Client: The target is the phage gp6-like head-tail connector protein from Mycobacteriaceae: MAAVTATQLGAYLNRTLNTTQADAVITMVTSLAESYTRGVGFTDHIPNSEIAAVVLGASARVISNARGLEFSEQYGPQSVAFHAAFGSWTVAEVFCLNRFRRRSA

The starting nanobody, numbered sequentially, is: DVQLVESGGGVVQPGGSLRLSCVASGYIYGILVWGWYRQAPGKEREKVAHIRIVGDTEYADSAKGRFTISRDESKNTVYLQMNSLRPEDTAAYYCRADSLRYGKAYWGQGTLVTVSS

Folding the sequences together gives this model.
């Protein structure tokens, strides 16, 4: 299991990314996925490979929608802009994440 | 590197309230979880509360209903509002941040809370 990284995201998008922005986006998307599954599929906040693929794709989607995000140096305003760029999980993303949305132990 | 500085500790009577603050500085863009831990003399450090960057909170049983963790994103500050304090809440309270960039945990130096009659 390995965290999704800014390097992976840049490679996925075939783009040089602002590392601060990429780290912030990945962190938010990873945390949203962990909330959605209630921690199922995560170990110490690190997703399994299936959830990591969702996080990578969703992070790429957010970054691609982020042309209106101009707050690259401050985290606070970026959180509001993140939610605008993220919107909601896509149907495909929910379909995958629902496999890990089980009741507690 | 992330630096965490706690404040707001002190001496208070049973039933009183305190608000702890933890200000973060440095490279904060990978932090997933912020938390408060405490350690009473002769005891192991224990989780009190945490808040995930997306806002979800979790509390230890001993804190539920009395303590509230919150975060002011614009100030990079995490708070612990402690109400209805009891002598058994006496401890050093530590702020913790967990980083996505390899489960690295950062700790503050602690702030002392003493609840005495």
């Amino acid at each position: 299991m390995a965290a999704v990284t800014a390097t992976q995201l840049g490679a996925y998008l075939n783009r040089t990314l602002n590392t601060t922005q990429a780290d912030a986006v990945i962190t938010m998307v990873t945390s949203l996925a962990e909330s959605y599954t209630r921690g199922v599929g995560f170990t110490d906040h690190i997703p399994n490979s299936e959830i990591a693929a969702v996080v990578l794709g969703a992070s790429a989607r957010v970054i691609s929608n982020a042309r209106g995000l101009e707050f690259s140096e401050q985290y606070g305003p970026q959180s509001v802009a993140f939610h605008a760029a993220f919107g909601s999980w896509t149907v495909a993303e929910v379909f995958c994440l629902n496999r890990f949305r089980r009741r507690s132990a | 590197d992330v630096q965490l500085v706690e404040s707001g500790g002190g001496v208070v009577q049973p039933g009183g309230s305190l608000r702890l603050s933890c200000v973060a500085s440095g490279y904060i863009y990978g932090i997933l979880v912020w938390g408060w831990y405490r350690q009473a003399p002769g005891k192991e450090r224990e989780k009190v509360a945490h808040i995930r960057i997306v806002g979800d909170t979790e509390y230890a049983d001993s804190a539920k209903g009395r303590f509230t963790i919150s975060r002011d994103e614009s100030k990079n500050t995490v708070y612990l509002q402690m109400n209805s304090l009891r002598p058994e809440d006496t401890a050093a309270y530590y702020c913790r941040a967990d980083s996505l960039r390899y489960g690295k945990a950062y700790w503050g130096q602690g702030t002392l809370v003493t609840v005495s009659s």

Consultant: All structures and binding changes here come from computational predictions, not measurements.

Client: What does tryptophan in place of the nanobody's Ile53 do, together with serine in place of Asp56?

Consultant: In CDR2, Ile53 packs against the target's Thr27 and Met28, and Asp56 hydrogen-bonds to its Ser35. Predicted affinity is far lower. No reliable pose emerges, so neither mutation can be singled out.

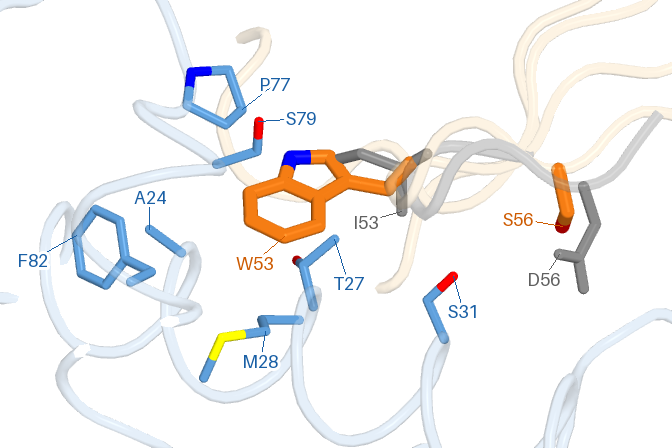
Tryptophan in place of Ile53 and serine in place of Asp56 near target Thr27 and Met28, with old side chains gray, new ones orange and target residues blue. These views use one predicted model apiece and draw its polar contacts as dashes; the description keeps to bonds found in a majority of the models.

Client: And methionine in place of Ile53, alone?

Consultant: This alters the same contact with Thr27 and Met28, and comes out far behind in the prediction. The pose is uncertain, but methionine is also hydrophobic, so isoleucine's branched shape probably matters.

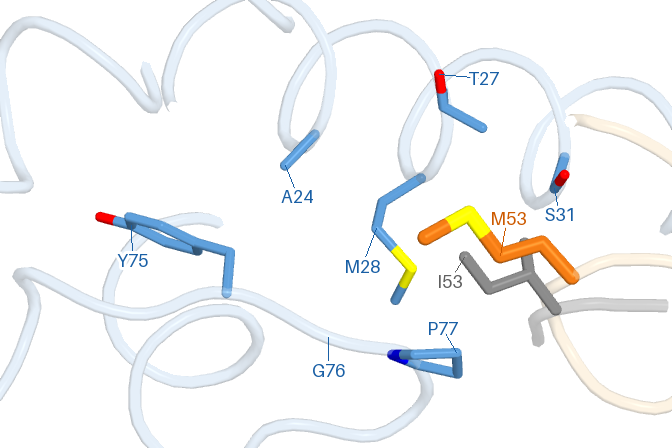
Methionine in place of Ile53, near target Thr27 and Met28.

Client: What about valine in place of Leu32, with glutamate in place of Gly103?

Consultant: Leu32, in CDR1, touches target Thr27, Thr30, Ser31 and His45; Gly103, in CDR3, has no steady partner. Predicted affinity is higher, making this the best design so far. Valine keeps those contacts except Thr30, glutamate reaches target Ile46, and the nanobody's Leu100 gains His45. Its framework Glu73 also hydrogen-bonds to the target's Ser79 backbone. The broader contact may help, though the mutations share the credit.

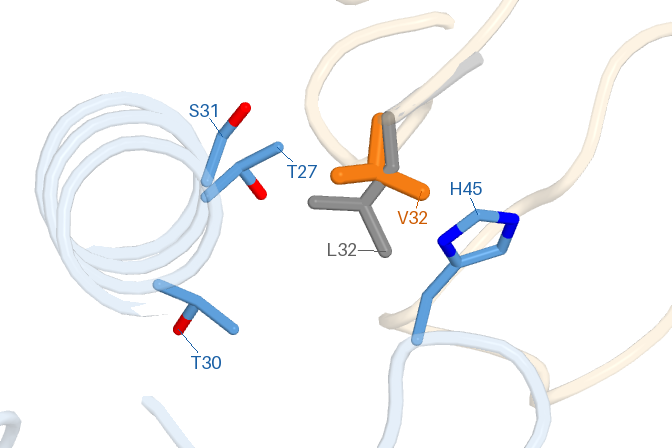
Valine in place of Leu32, near target Thr27, Ser31 and His45.

Client: From there, phenylalanine in place of Ile53 and serine in place of Leu100?

Consultant: Ile53 rests on target Thr27 and Met28, Leu100 on Ala3, Thr27, Thr30 and His45. The pair falls far behind in the prediction, without a dependable pose. Disturbing both hydrophobic contacts around Thr27 may be the cause.

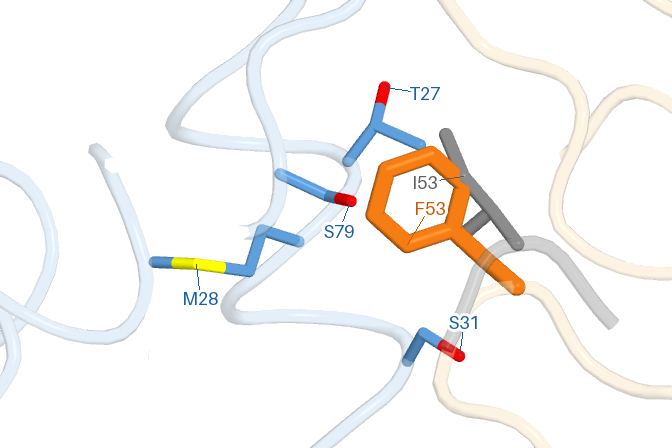
Phenylalanine in place of Ile53, near target Thr27 and Met28.

Client: Suppose we put lysine in place of Gly30 and phenylalanine in place of Leu100.

Consultant: Gly30 only grazes target Thr27, beside Leu100's patch. Predicted affinity drops sharply. The nanobody cannot be placed with confidence, so crowding by the larger side chains is only a guess.

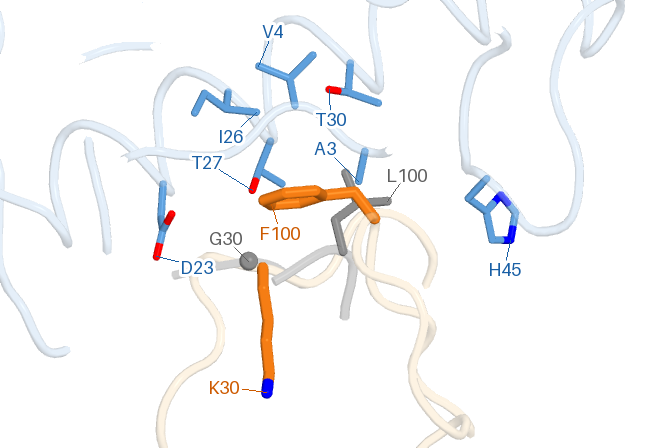
Lysine in place of Gly30 and phenylalanine in place of Leu100, near target Ala3, Thr27 and His45.

Client: How about histidine in place of Ile31 and glutamine in place of Val54?

Consultant: Ile31 brushes target Thr27, while Val54 lies against Met28, Ser31 and Leu32. This step comes out far behind in the prediction. No convincing pose forms; polar groups may suit this largely hydrophobic surface poorly.

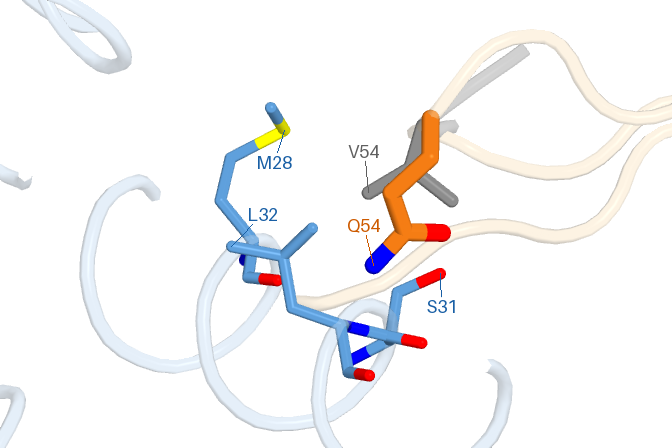
Glutamine in place of Val54, overlaid on the earlier pose near target Met28, Ser31 and Leu32.

Client: Serine in place of Arg52, with lysine in place of Arg101?

Consultant: Arg52 hydrogen-bonds to target Ser31 and Ser35 and forms a salt bridge with Glu34; Arg101 pairs with Asp23. Predicted affinity is much lower, and the pose is unresolved. Lysine keeps its charge, whereas serine lacks arginine's charge and reach, so I suspect position 52.

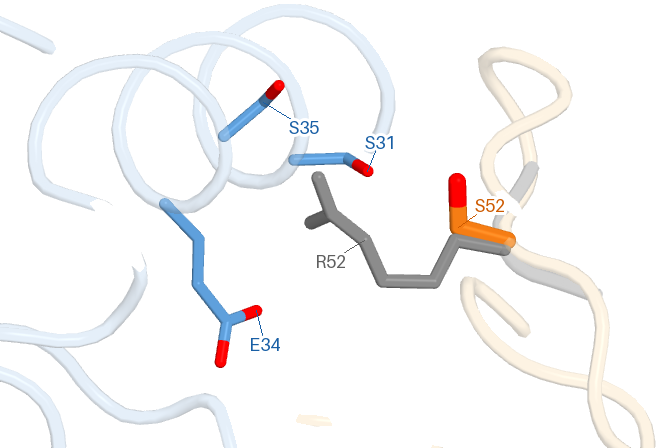
Serine in place of Arg52, overlaid on the earlier pose near target Ser31, Glu34 and Ser35.

Client: What does glutamate in place of Asp56 do?

Consultant: Asp56 hydrogen-bonds to target Ser35. The mutation comes out ahead in the prediction and joins the best design so far. The longer side chain keeps its charge but only skims Ser35, so the contacts do not explain the gain.

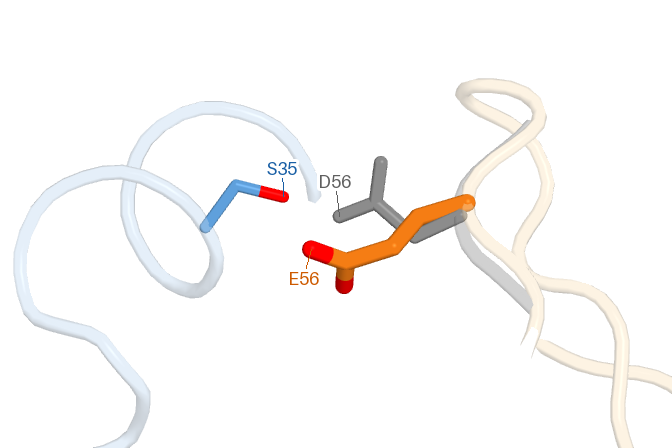
Glutamate in place of Asp56, near target Ser35.

Client: And threonine in place of Val54?

Consultant: Valine sits against target Met28, Ser31 and Leu32. With threonine, predicted affinity is lower, and the Met28 contact disappears. The shapes are similar, which suggests that a methyl suits this spot better than a hydroxyl.

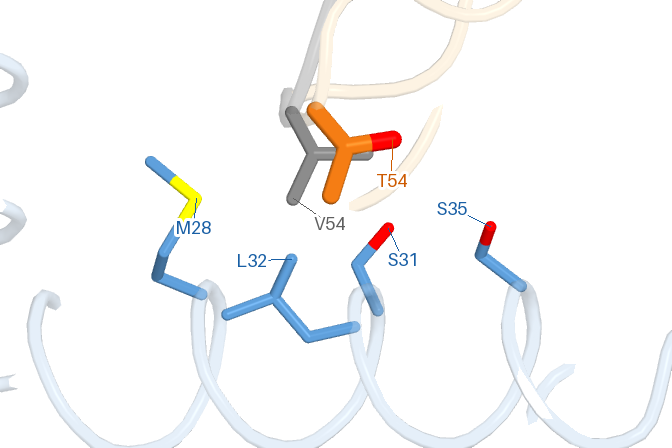
Threonine in place of Val54, near target Met28, Ser31 and Leu32.

Client: What about threonine in place of Ile53 plus leucine in place of Glu56?

Consultant: Ile53 covers target Thr27 and Met28, and Glu56 skims Ser35. The prediction puts this far behind. Both replacements touch the target only lightly, and Arg52 loses its hydrogen bonds to Ser31 and Ser35. CDR2's hold on the helix seems to loosen, despite new framework contacts.

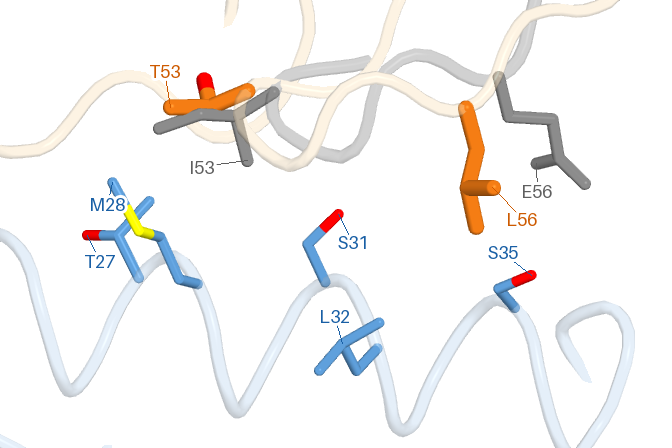
Threonine in place of Ile53 and leucine in place of Glu56, near target Thr27, Met28 and Ser35.

Client: Phenylalanine in place of Tyr29, and aspartate in place of Glu103?

Consultant: Tyr29 leans on target Thr20; Glu103 touches Ile46 and hydrogen-bonds to Ala3's backbone. Predicted affinity is far lower. The pose shifts, phenylalanine leaves Thr20, and aspartate finds no steady partner. Either the missing hydroxyl or the shorter acid could be responsible.

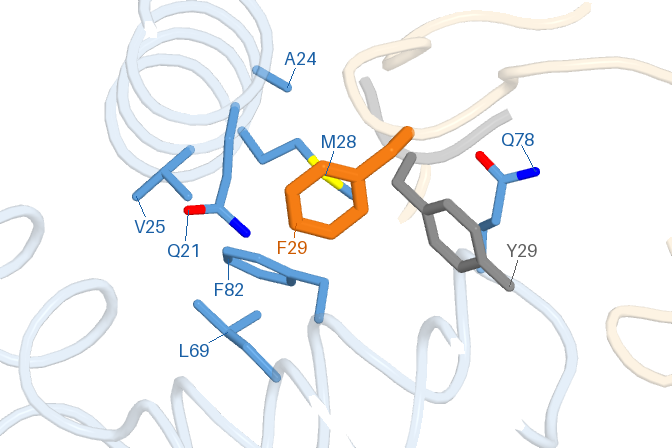
Phenylalanine in place of Tyr29 near target Ala24 and Gln78, with the old binder overlaid on the new pose.

Client: Then histidine in place of Tyr29, with tryptophan in place of Ile53?

Consultant: The old residues meet target Thr20, and Thr27 and Met28, respectively. This step comes out behind in the prediction. Both replacements keep those partners, and tryptophan adds Ser79 and His83, so a large ring can fit. However, Arg52 loses its bond to Ser35 and Leu100 leaves Thr27, perhaps outweighing the additions.

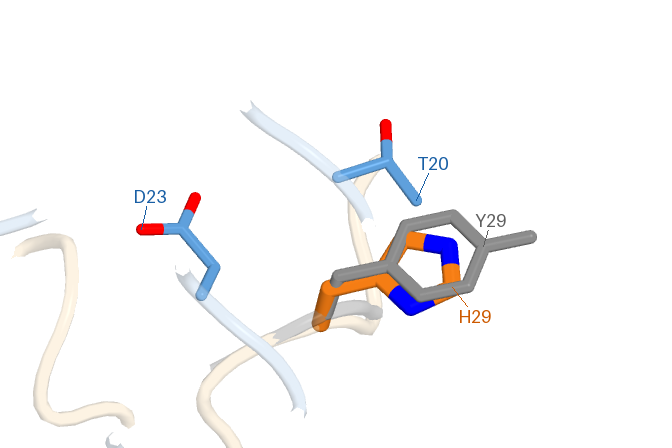
Histidine in place of Tyr29, near target Thr20 and Asp23.

Client: What if we restore leucine in place of Val32 and aspartate in place of Glu56?

Consultant: Val32 touches target Thr27, Ser31 and His45, while Glu56 grazes Ser35. Predicted affinity is lower. Aspartate regains its hydrogen bond, but leucine keeps only His45, and Leu100 loses Thr27. Valine may fit better, though reverting position 56 could account for the loss alone.

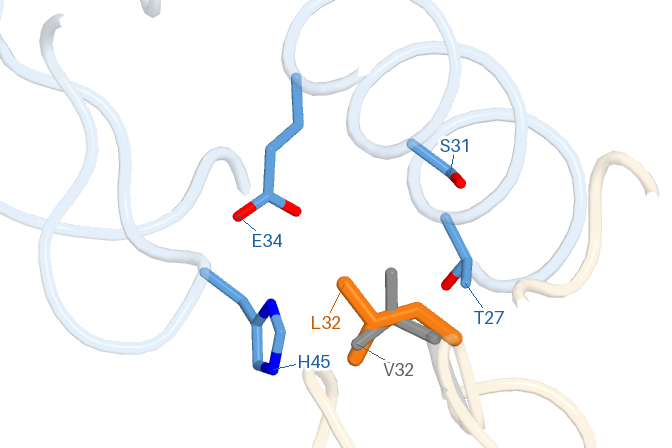
Leucine in place of Val32, near target Thr27, Ser31 and His45.

Client: Phenylalanine in place of Asp98, with lysine in place of Arg101?

Consultant: In CDR3, Asp98 touches target His45, and Arg101 forms a salt bridge with Asp23. The pair comes out ahead in the prediction, becoming the best design so far. Phenylalanine covers Asp44 and His45, while lysine keeps the bridge and packs against Asp23. Removing a negative charge near Asp44 may help, but neither mutation is tested alone.

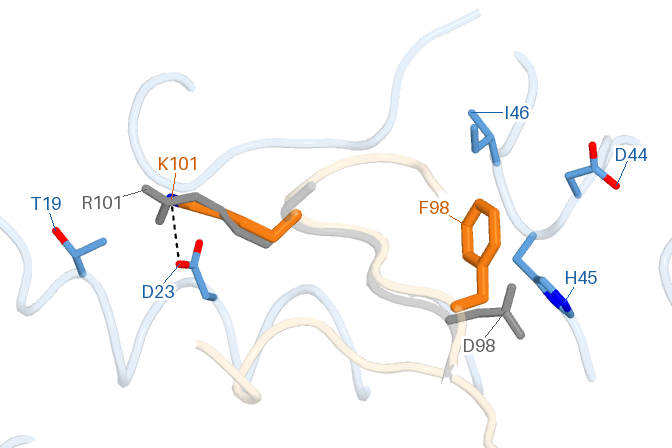
Phenylalanine in place of Asp98 and lysine in place of Arg101, near target Asp23, Asp44 and His45.

Client: And tyrosine in place of Arg52?

Consultant: Arg52 now hydrogen-bonds to target Ser31, including its backbone, and touches Ser35. Predicted affinity falls steeply, with no trustworthy pose. Tyrosine, like serine, probably cannot reproduce arginine's hydrogen bonding.

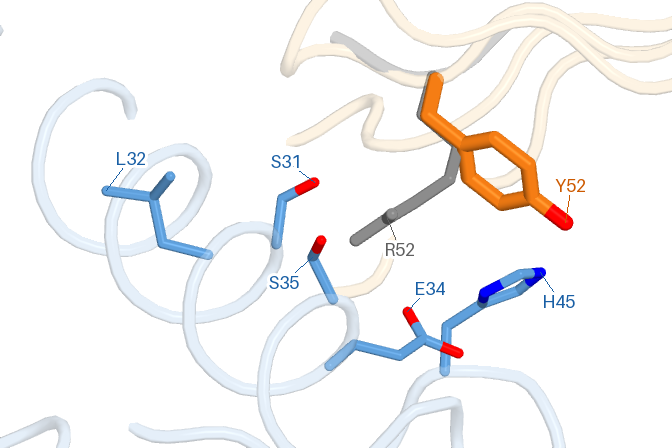
Tyrosine in place of Arg52, overlaid on the earlier pose near target Ser31, Glu34 and Ser35.

Client: How about histidine in place of Tyr29 and leucine in place of Val33?

Consultant: Tyr29 touches target Thr20 and hydrogen-bonds to the target's Glu73 backbone; Val33 meets His45. This lands far behind in the prediction. Leucine keeps His45, but histidine loses Thr20 and the bond. The nanobody's Tyr27 swaps Asp23 for target Glu73, suggesting that CDR1 settles less favorably.

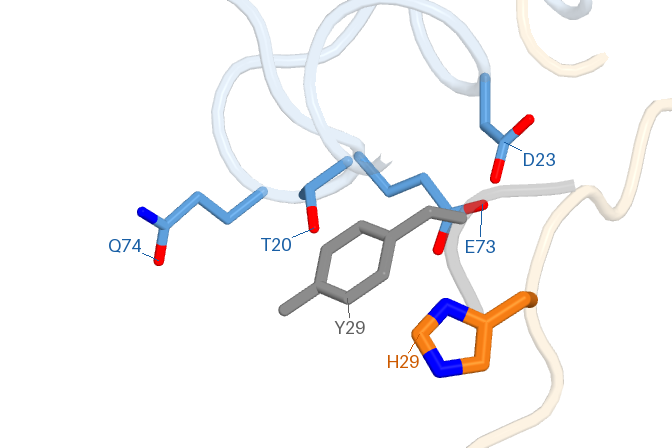
Histidine in place of Tyr29, near target Thr20, Asp23 and Glu73.

Client: Glycine in place of Val32, with arginine in place of Leu100?

Consultant: Both old residues pack against target Thr27 and His45, among others. Predicted affinity is much lower. The pose moves: glycine makes only a backbone hydrogen bond to Ser31, arginine keeps only Thr30, and Tyr27 leaves Asp23. Losing the central hydrophobic packing is the likely cause.

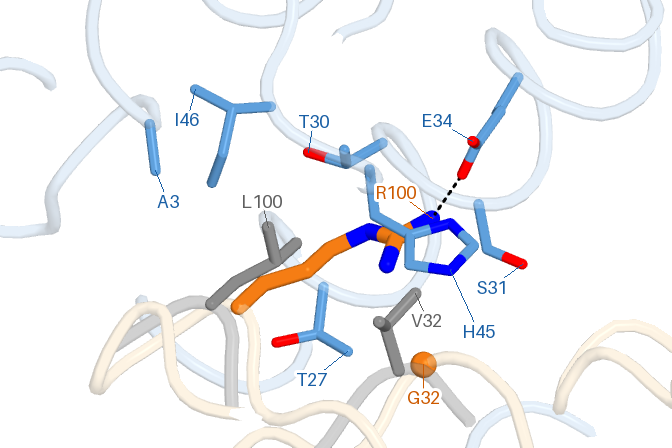
Glycine in place of Val32 and arginine in place of Leu100, near target Thr27, Thr30 and Ser31.

Client: Which design is best overall?

Consultant: The one carrying Val32, Glu56, Phe98, Lys101 and Glu103. Its predicted affinity is far higher than the starting design's, with a confidently modelled interface: DVQLVESGGGVVQPGGSLRLSCVASGYIYGIVVWGWYRQAPGKEREKVAHIRIVGETEYADSAKGRFTISRDESKNTVYLQMNSLRPEDTAAYYCRAFSLKYEKAYWGQGTLVTVSS

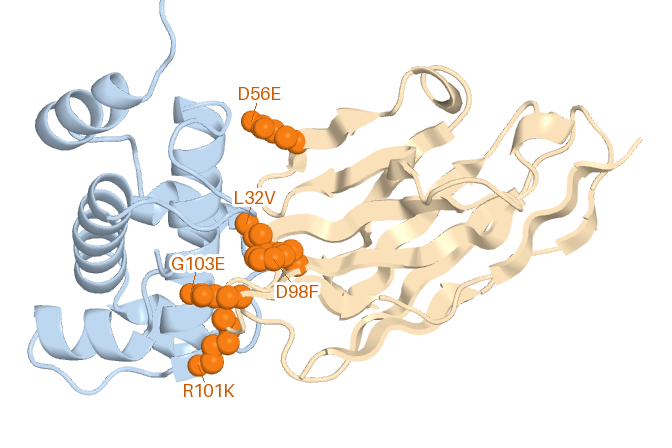
The whole final complex, with the target pale blue, the binder pale orange and side chains that differ from the start as orange spheres.

Client: So what does this target want from a binder?

Consultant: The predictions favor branched hydrophobic side chains, Val32, Val33, Ile53, Val54 and Leu100, against the target helix from Thr27 to Leu32 and nearby His45. They favor Arg52 hydrogen-bonding to target Ser31, Glu56 beside Ser35, and Tyr29 on Thr20. Target Asp23 suits Tyr27 and a positive charge at 101, while Phe98 and Glu103 extend contact along the loop from Asp44 to Ile46.

They argue against replacing Arg52 or Ile53, or making position 54 polar. Replacing Tyr29 or Leu100 also looks unfavorable, though that evidence comes only from paired mutations.